# Side-chain replacements in a nanobody designed against a RelE family toxin

The target is a type II toxin-antitoxin system RelE family toxin from Micrococcales.

Target sequence: MSDTPSEDRAGDPGAWNVEVTGPALSWFRQLPEKAAAAIVEFVTGPLADNPRRLSKPLTNELLGLRTARRGDYRVLFTLDPEQHVLYVHRIEHRSSVYKAR

Starting nanobody sequence: ELQLVESGGGLVQAGGSLTVSCAASGDISRIFIMGWSRQAPGKERELVAEILTGGLTFYADTVKGRFTISRDNAKNTLYLQMNSLKPEDTAMYYCAAHRYTPSNRQLDHWGQGTQVTVSG

The predicted pose of the binder on its target:
């Protein structure tokens, strides 16, 4: 029971703990307040409950970077299954997809 | 207006633990970002930890794994639990609240600080 596989259902033995990286904190500070609040609700709620179902790999799988859409924005994040932590790295407006900052 | 009052600082031996608290005079549920910064004598103030509405957290590398930030909106209080304290953690610890104005400008509020001294 305790070693249930990390499938969509089984890979979520409880909501993921969400942490913001330094770069992501800078992105949050630049967002309009309503957008920032909506993204926080998304990341701490639905995304934390089932991050793999609600996202897709952004580039190649070796980097582990995933993207999830919320309205006009994309949340770029990684997962640490060993610590059960979801790390938010960037929040981009959809028209700015794949830009380096 | 919004007042932030830190408490719980003191003298603790290296390896010990301490919790500092920040009581807000108003409703913190409308404050998007709250956090802790610290300043040691002769050094610049550095960010220690922040927590966003909804529970997202950030920790400086120097404290990750040892410190835990939390907030209780019902009590209008922000906490910083500090474990495995080191002499390098000695500093004045400041509570901060970062809120948006209606025009989406950030407005910062700071407390007066509480001293944490780690000996040994």
């Amino acid at each position: 029971m305790s070693d249930t596989p990390s499938e969509d259902r089984a890979g979520d033995p409880g909501a993921w703990n969400v942490e913001v990286t330094g770069p992501a904190l800078s992105w949050f500070r630049q967002l309009p307040e309503k957008a920032a609040a909506a993204i926080v609700e998304f990341v701490t709620g639905p995304l934390a409950d089932n991050p793999r179902r609600l996202s897709k790999p952004l580039t190649n799988e070796l980097l582990g970077l995933r993207t999830a859409r919320r309205g006009d924005y994309r949340v770029l994040f990684t997962l640490d299954p060993e610590q059960h932590v979801l790390y938010v790295h960037r929040i981009e407006h959809r028209s700015s997809v794949y830009k380096a900052r | 207006e919004l007042q932030l009052v830190e408490s719980g600082g003191g003298l603790v031996q290296a390896g010990g633990s301490l919790t500092v608290s920040c009581a807000a005079s108003g409703d913190i549920s409308r404050i998007f970002i709250m956090g802790w910064s610290r300043q040691a004598p002769g050094k610049e103030r550095e960010l220690v930890a922040e927590i966003l509405t909804g529970g997202l957290t950030f920790y400086a590398d120097t404290v990750k794994g040892r410190f835990t930030i939390s907030r209780d909106n019902a009590k209008n209080t922000l906490y910083l639990q500090m474990n495995s304290l080191k002499p390098e953690d000695t500093a004045m610890y400041y509570c901060a609240a970062h809120r948006y104005t209606p025009s989406n400008r950030q407005l910062d509020h700071w407390g007066q600080g509480t001293q944490v001294t780690v000996s040994g």

Every structure and binding effect described here is a computational prediction, not a measurement.

## Leu52→Ile + Asn104→Gly

The first round replaces the binder's Leu52, in CDR2 against target Phe28, and Asn104, a CDR3 residue without a steady contact. Computed against the starting design, the pair is flat for binding, so that design remains the parent sequence.

Ile52 additionally reaches target Val20 and Leu25. Binder Gln106 gains a hydrogen bond to the target backbone at Arg29, while binder Tyr100 loses one at Phe28. These changes may offset each other.

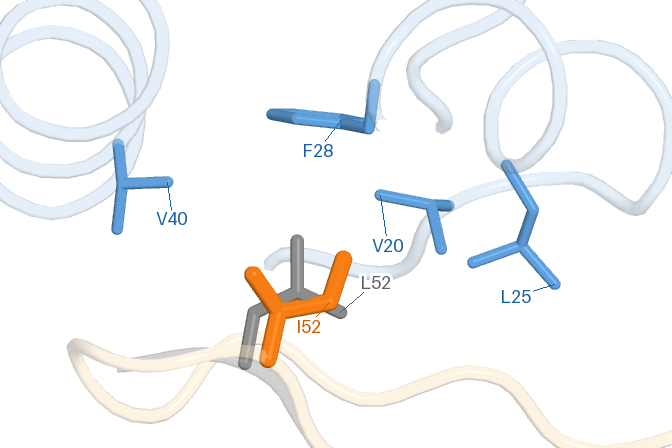
Leu52→Ile, with the old side chain gray, the new one orange, and target Val20, Leu25, Phe28 and Val40 blue. Each close-up shows one of several predicted models, with close polar atoms joined by dashes; the discussion ignores those that don't recur across predictions.

## Leu56→Arg + Tyr100→Asn

In CDR2, Leu56 lies against target Val18, Val20, Phe28, Val40 and Thr44. In CDR3, Tyr100 touches target Glu33 and hydrogen-bonds to the target backbone at Phe28 and Leu31. In the prediction, replacing both appears to compromise binding, and the parent is kept.

No reliable binding mode emerges. Arginine would bring charge into a largely nonpolar patch, and asparagine may be too short to reach tyrosine's partners.

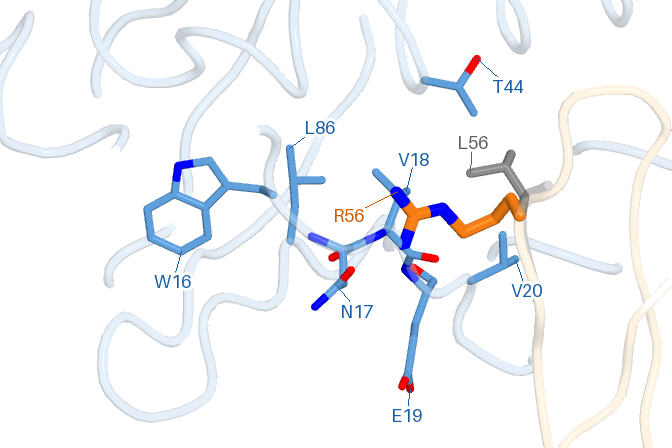
Leu56→Arg superimposed on the parent's pose, near target Val18, Val20 and Thr44.

## Leu52→Arg + Leu56→Val + Phe58→Ile

These CDR2 positions cover adjoining surface: Leu52 meets target Phe28, Leu56 the valine-rich patch, and Phe58 target Thr21, Gly22 and Leu25. Owing to the three replacements, the modelled complex weakens greatly, and none is retained.

The variant cannot be placed with confidence. Adding a charge while shrinking two hydrophobic side chains plausibly undermines the nonpolar packing.

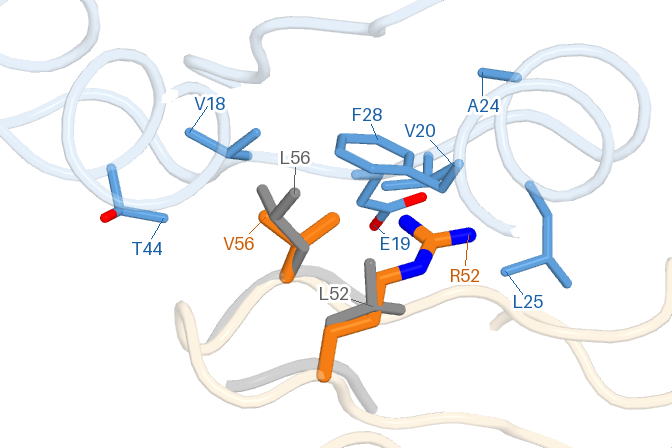
Leu52→Arg + Leu56→Val superimposed on the parent's pose, near target Val20, Leu25 and Phe28.

## Leu56→Ile + Arg105→Leu + Leu107→Glu

Binder Leu56 occupies the patch around target Val18, Val20 and Val40, whereas Arg105 and Leu107 in CDR3 have no persistent partner. The computed outcome is positive for binding, and this variant becomes the parent sequence.

Ile56 exchanges contact with target Phe28 for Glu19. Binder Thr57 gains a backbone-to-backbone hydrogen bond with target Val18, and binder Gln106 bonds to the backbone of target Arg29. The β-branched isoleucine favors an extended backbone and may help CDR2 pair with the target strand, although the CDR3 replacements could also contribute.

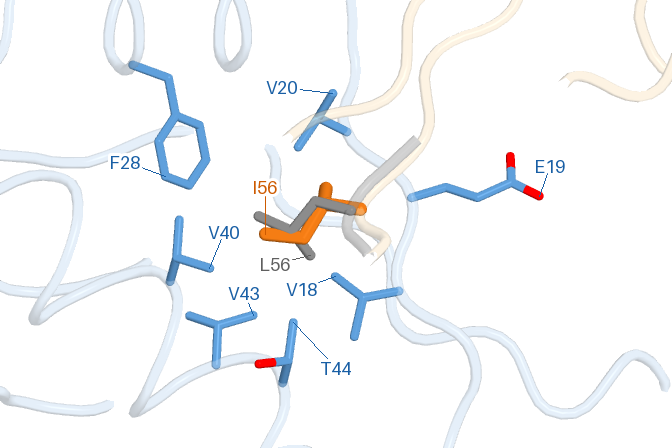
Leu56→Ile beside target Val18, Glu19, Val20, Val40 and Thr44.

## Ile56→Leu + Phe58→Leu

Binder Ile56 lies along the target strand from Val18 to Val20, and binder Phe58 covers target Val20, Thr21, Gly22 and Leu25. As modelled, leucine at both positions appears to impair binding, so the parent stands.

Leu56 regains target Phe28 but leaves Glu19, and Leu58 keeps only target Thr21 and Leu25. Binder Thr57 loses its bond to target Val18, and binder Tyr59 its contact with target Glu19. This suggests a looser fit along the strand.

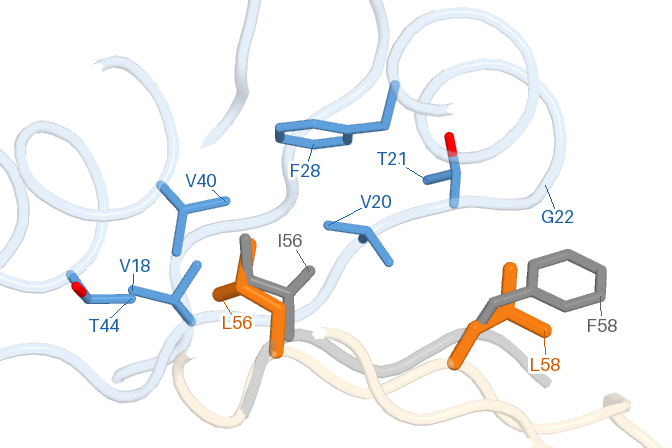
Ile56→Leu + Phe58→Leu beside target Val18, Val20, Thr21 and Phe28.

## Leu52→Phe + Gly54→Asn + Phe58→Pro

Within CDR2, Leu52 contacts target Phe28, Gly54 grazes target Val40 and Thr44, and Phe58 rests beside target Gly22. With these replacements, the predicted complex weakens sharply, and the parent is retained.

No dependable pose is found. Proline removes the aromatic ring and a backbone hydrogen-bond donor, while the larger residues at 52 and 54 may crowd the interface.

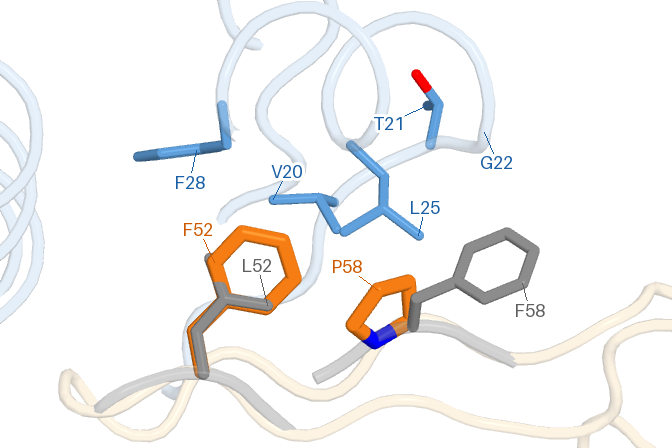
Leu52→Phe + Phe58→Pro superimposed on the parent's pose, near target Gly22, Leu25 and Phe28.

## Phe58→Trp + His98→Tyr

Binder Phe58 sits where the target strand turns into a helix, and His98 in CDR3 touches and hydrogen-bonds to target Arg29. Computed against the parent, the pair is negative for binding and is dropped.

Trp58 loses target Gly22, and Tyr98 only brushes target Arg29, without the hydrogen bond. Either larger ring may fit its site less well.

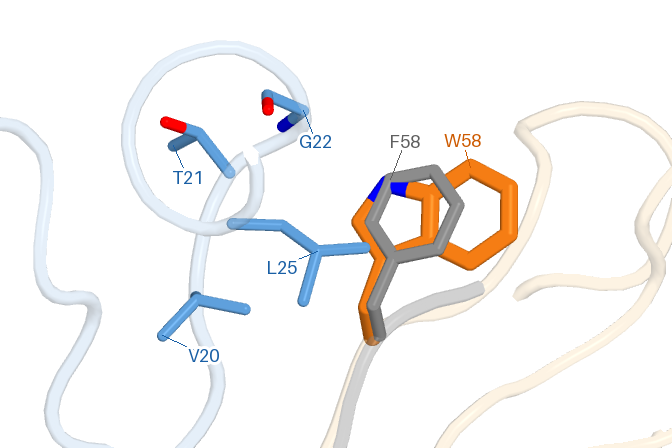
Phe58→Trp beside target Val20, Thr21, Gly22 and Leu25.

## Leu52→Ile + Asn104→Gly, with Ile56, Leu105 and Glu107 present

The first round's pair recurs in the current parent, where Leu52 meets target Phe28 and Asn104 lightly touches target Pro32 and Glu33. Here it appears to boost predicted binding, and both replacements are carried forward.

Ile52 adds target Leu25, and Gly104 has no lasting contact. Closer packing on the helix or greater backbone freedom in CDR3 could be responsible. The effect of the pair evidently depends on the surrounding sequence.

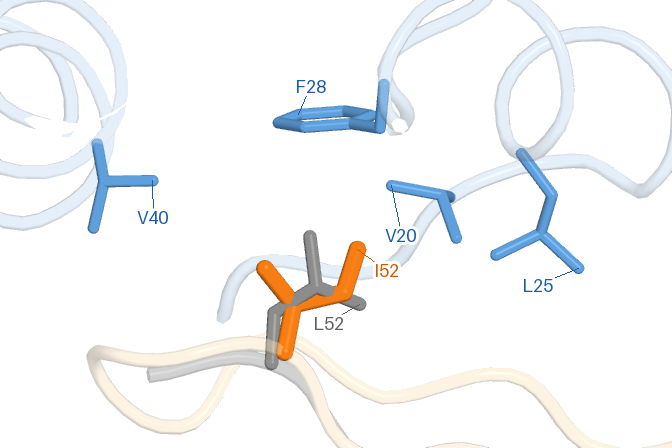
Leu52→Ile beside target Val20, Leu25, Phe28 and Val40.

## Phe32→Thr + Glu50→Ser + Phe58→Leu

Phe32 in CDR1 rests on target Phe28 and Ala36. In CDR2, Glu50 forms a salt bridge with target Arg29, and Phe58 covers the start of the target helix. Owing to these replacements, the computed complex weakens greatly, and the parent is kept.

The nanobody adopts a different pose, with Thr32 on target Leu65, Ser50 bonded to the backbone of target Leu63, and Leu58 on target Thr78. Losing both rings and the charge probably leaves too little to specify the original site.

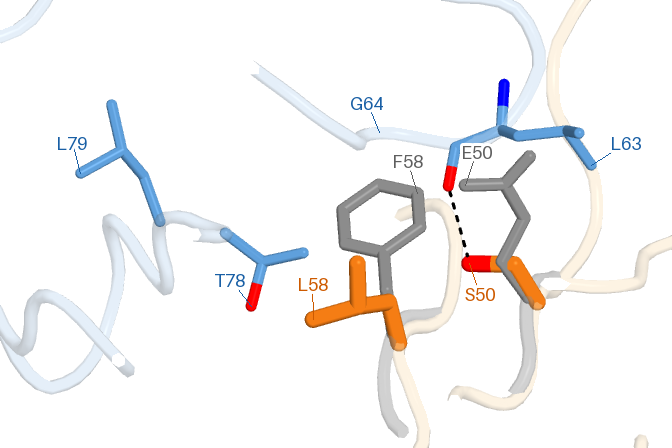
Glu50→Ser + Phe58→Leu near target Leu63 and Thr78, with the parent superimposed on the variant's pose.

## Thr53→Leu + Ile56→Val + Phe58→Ile

In CDR2, Thr53 makes marginal contact with target Val40, while Ile56 and Phe58 both meet target Val20. The computed result is strongly negative for binding, leaving the parent unchanged.

The binding mode is uncertain. Smaller side chains at 56 and 58 would cover less nonpolar surface, although an effect of Leu53 cannot be excluded.

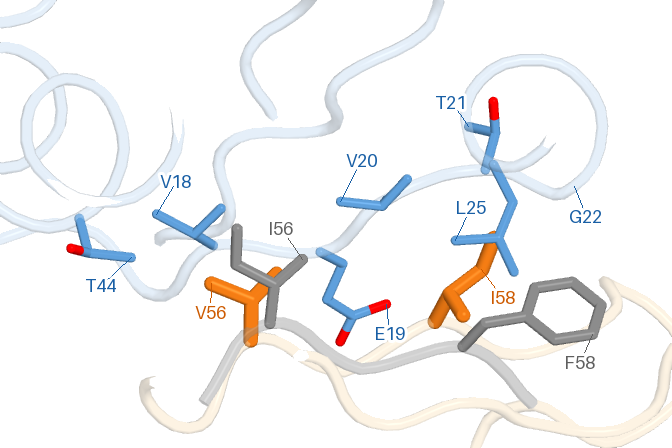
Ile56→Val + Phe58→Ile with target Val18, Val20, Gly22 and Leu25.

## Thr57→Val + His98→Gly

The backbone of binder Thr57 pairs with that of target Val20, and binder His98 now only skims target Arg29. In the model, the replacements appear to improve binding, and both enter the parent sequence.

Val57 makes backbone hydrogen bonds with target Val18 and Val20 and leans on Glu19, while Gly98 has no steady partner. Valine keeps threonine's branched shape without the hydroxyl and may stabilize the strand pairing, but its effect is not separated from that of Gly98.

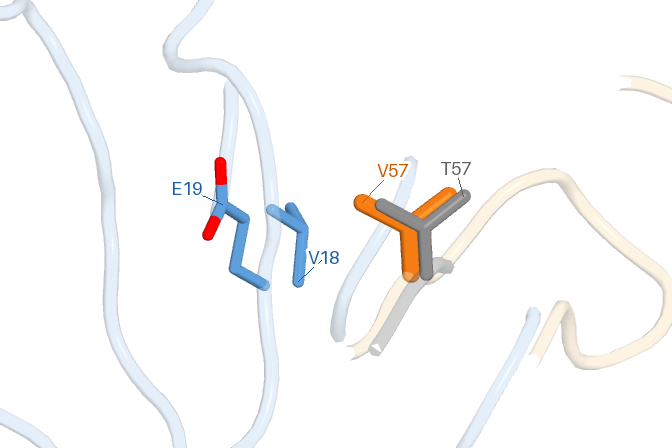
Thr57→Val beside target Val18 and Glu19.

## Phe58→Trp + Gln106→Trp

Binder Phe58 contacts target Val20, Thr21, Gly22 and Leu25, and Gln106 in CDR3 hydrogen-bonds to the target backbone at Phe28 and Arg29. With tryptophan at both sites, the predicted complex weakens markedly, and neither replacement is kept.

Trp106 still touches target Arg29 but lacks the hydrogen bonds, and Trp58 loses target Leu25. Target Phe28 parts from binder Ile56, though its backbone gains a bond from binder Tyr100. Losing the glutamine amide plausibly compounds a poorer fit at 58.

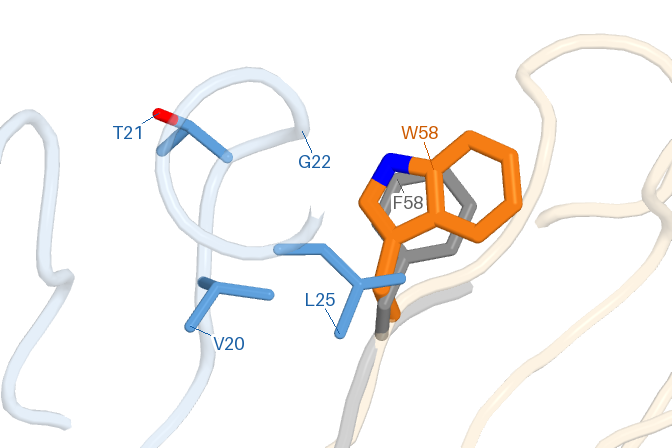
Phe58→Trp with target Val20, Thr21, Gly22 and Leu25.

## Ile33→Val + Ile52→Asp

Ile33 in CDR1 grazes target Leu25 and Arg29, and binder Ile52 rests on target Phe28. Computed against the parent, the pair is strongly negative for binding and is discarded.

No convincing pose results. The likelier cause is aspartate, whose charge is costly to bury against a nonpolar ring, although the smaller Val33 may contribute.

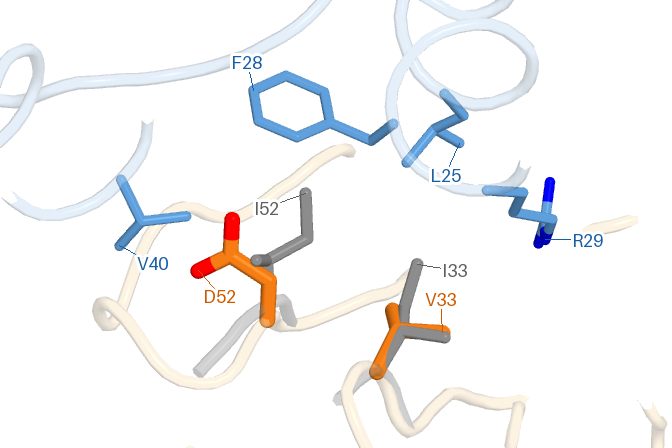
Ile33→Val + Ile52→Asp superimposed on the parent's pose, near target Leu25, Phe28 and Arg29.

## Phe32→Ser + Glu50→Arg

Binder Phe32 covers target Phe28, Ala36 and Val40, while binder Glu50 pairs with target Arg29. The replacements appear to compromise predicted binding severely, so the parent stands.

The variant has no well-defined placement. Serine would leave the aromatic site unfilled, and Arg50 would set a like charge opposite the target's arginine.

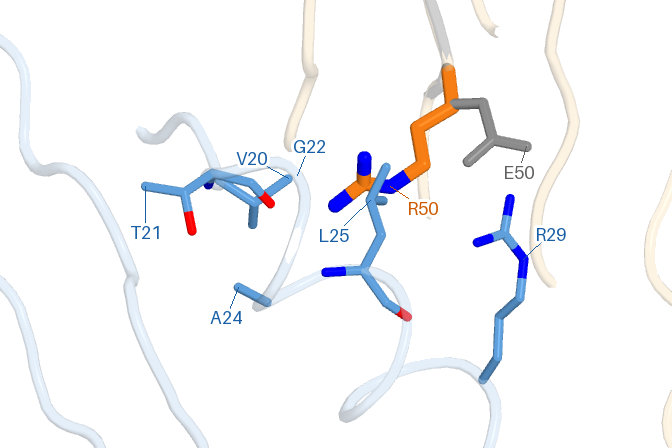
Glu50→Arg superimposed on the parent's pose, near target Leu25 and Arg29.

## Arg30→Leu + Phe58→Met

Arg30 in CDR1 forms a salt bridge with target Glu33, and binder Phe58 lies over target Thr21 and its neighbors. Owing to this pair, the modelled complex weakens, and the parent is retained.

Leu30 has no stable contact, and Met58 loses target Thr21. Binder Ile56 also leaves target Phe28, and binder Tyr100 loses its bond to the backbone of target Leu31. The missing salt bridge and the exchange of a flat ring for a flexible chain may both matter.

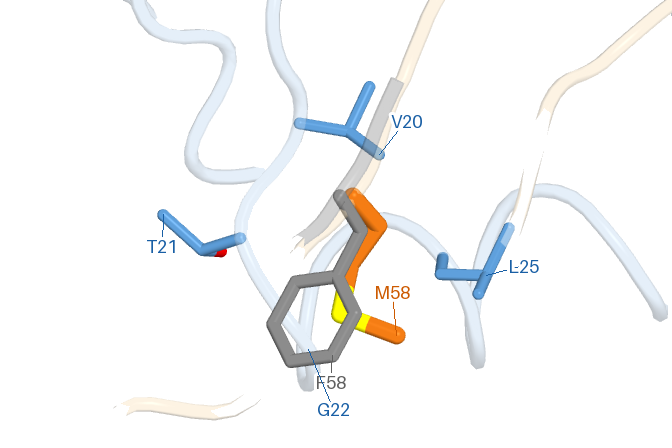
Phe58→Met beside target Val20, Thr21, Gly22 and Leu25.

## Glu50→Ile + Phe58→Glu

Binder Glu50 balances the charge of target Arg29, and binder Phe58 shields target Val20 and Leu25. The computed outcome is strongly negative for binding, and the parent is unchanged.

No pose is predicted reliably. Both sites are probably mismatched, with a hydrocarbon facing arginine and a carboxylate facing largely nonpolar surface.

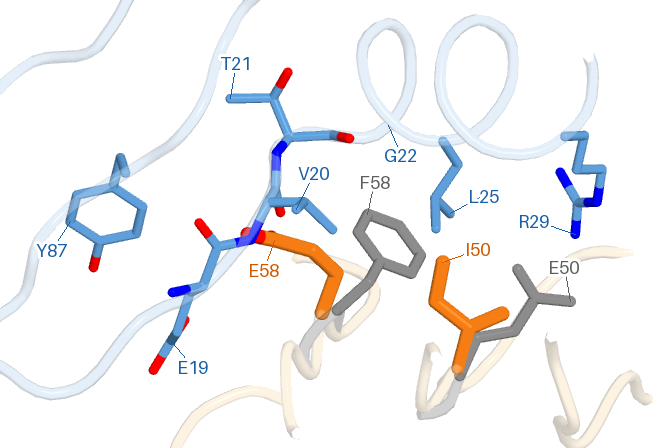
Glu50→Ile + Phe58→Glu superimposed on the parent's pose, near target Val20, Leu25 and Arg29.

## Ile33→Tyr + Ile56→Val + Phe58→Val

In the binder, Ile33 brushes target Leu25 and Arg29, Ile56 fills the valine-rich patch, and Phe58 covers the start of the helix. In the prediction, these replacements appear to impair binding greatly and are not adopted.

Tyr33 settles against target Arg29, but Val56 keeps only target Val20, and Val58 only target Val20 and Leu25. Valine seems too short at these sites despite being hydrophobic.

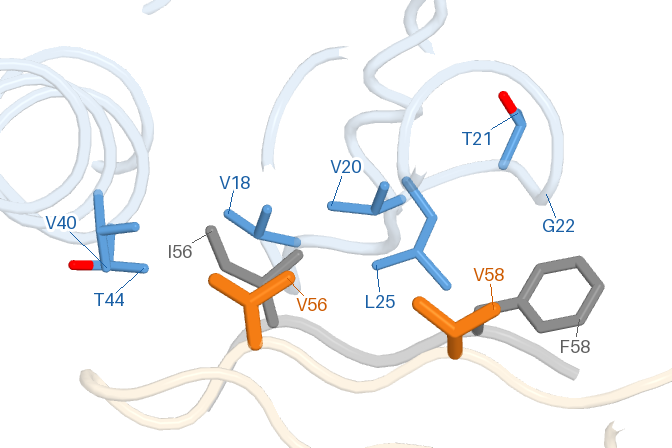
Ile56→Val + Phe58→Val beside target Val18, Val20, Leu25 and Val40.

## The final design and what the predictions favor

The best design carries Leu52→Ile + Leu56→Ile + Thr57→Val + His98→Gly + Asn104→Gly + Arg105→Leu + Leu107→Glu. It is predicted to bind far better than the starting nanobody, with moderate confidence in the interface.

Final sequence: ELQLVESGGGLVQAGGSLTVSCAASGDISRIFIMGWSRQAPGKERELVAEIITGGIVFYADTVKGRFTISRDNAKNTLYLQMNSLKPEDTAMYYCAAGRYTPSGLQEDHWGQGTQVTVSG

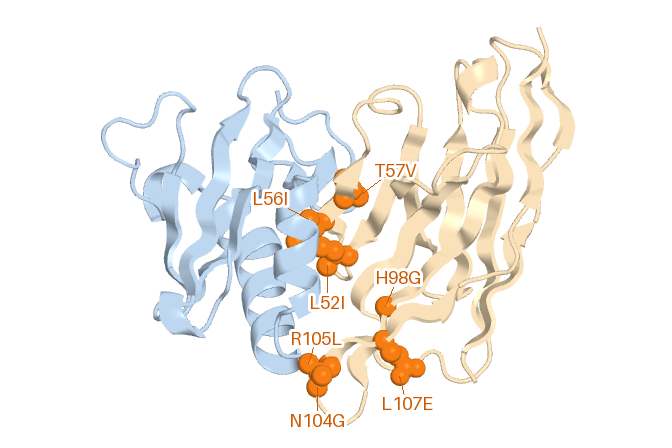
The final complex, with the target pale blue, the binder pale orange and side chains that differ from the start as orange spheres.

The predictions favor a hydrophobic CDR2 laid along the target strand and against the adjoining helix. The preferred binder has isoleucine at 52 against target Phe28, isoleucine at 56 in the patch around target Val18, Val20 and Val40, and valine at 57 pairing with the strand. Phenylalanine is favored at 58: every variant that replaces it fares worse, though always alongside other replacements. Binder Phe32 extends the nonpolar contact to target Ala36.

Around this core, the predictions favor complementary polar groups. Binder Glu50, Arg30 and framework Lys64 form salt bridges with target Arg29, Glu33 and Glu19, respectively, while binder Tyr100 and Gln106 hydrogen-bond to the target backbone.

Because the replacements come in groups, their individual effects remain inferences. Taken together, the predictions disfavor charge at binder positions 52, 56 or 58, small side chains at 32, 56 or 58, tryptophan at 58, and removal of the polar partners at 30, 50, 100 and 106.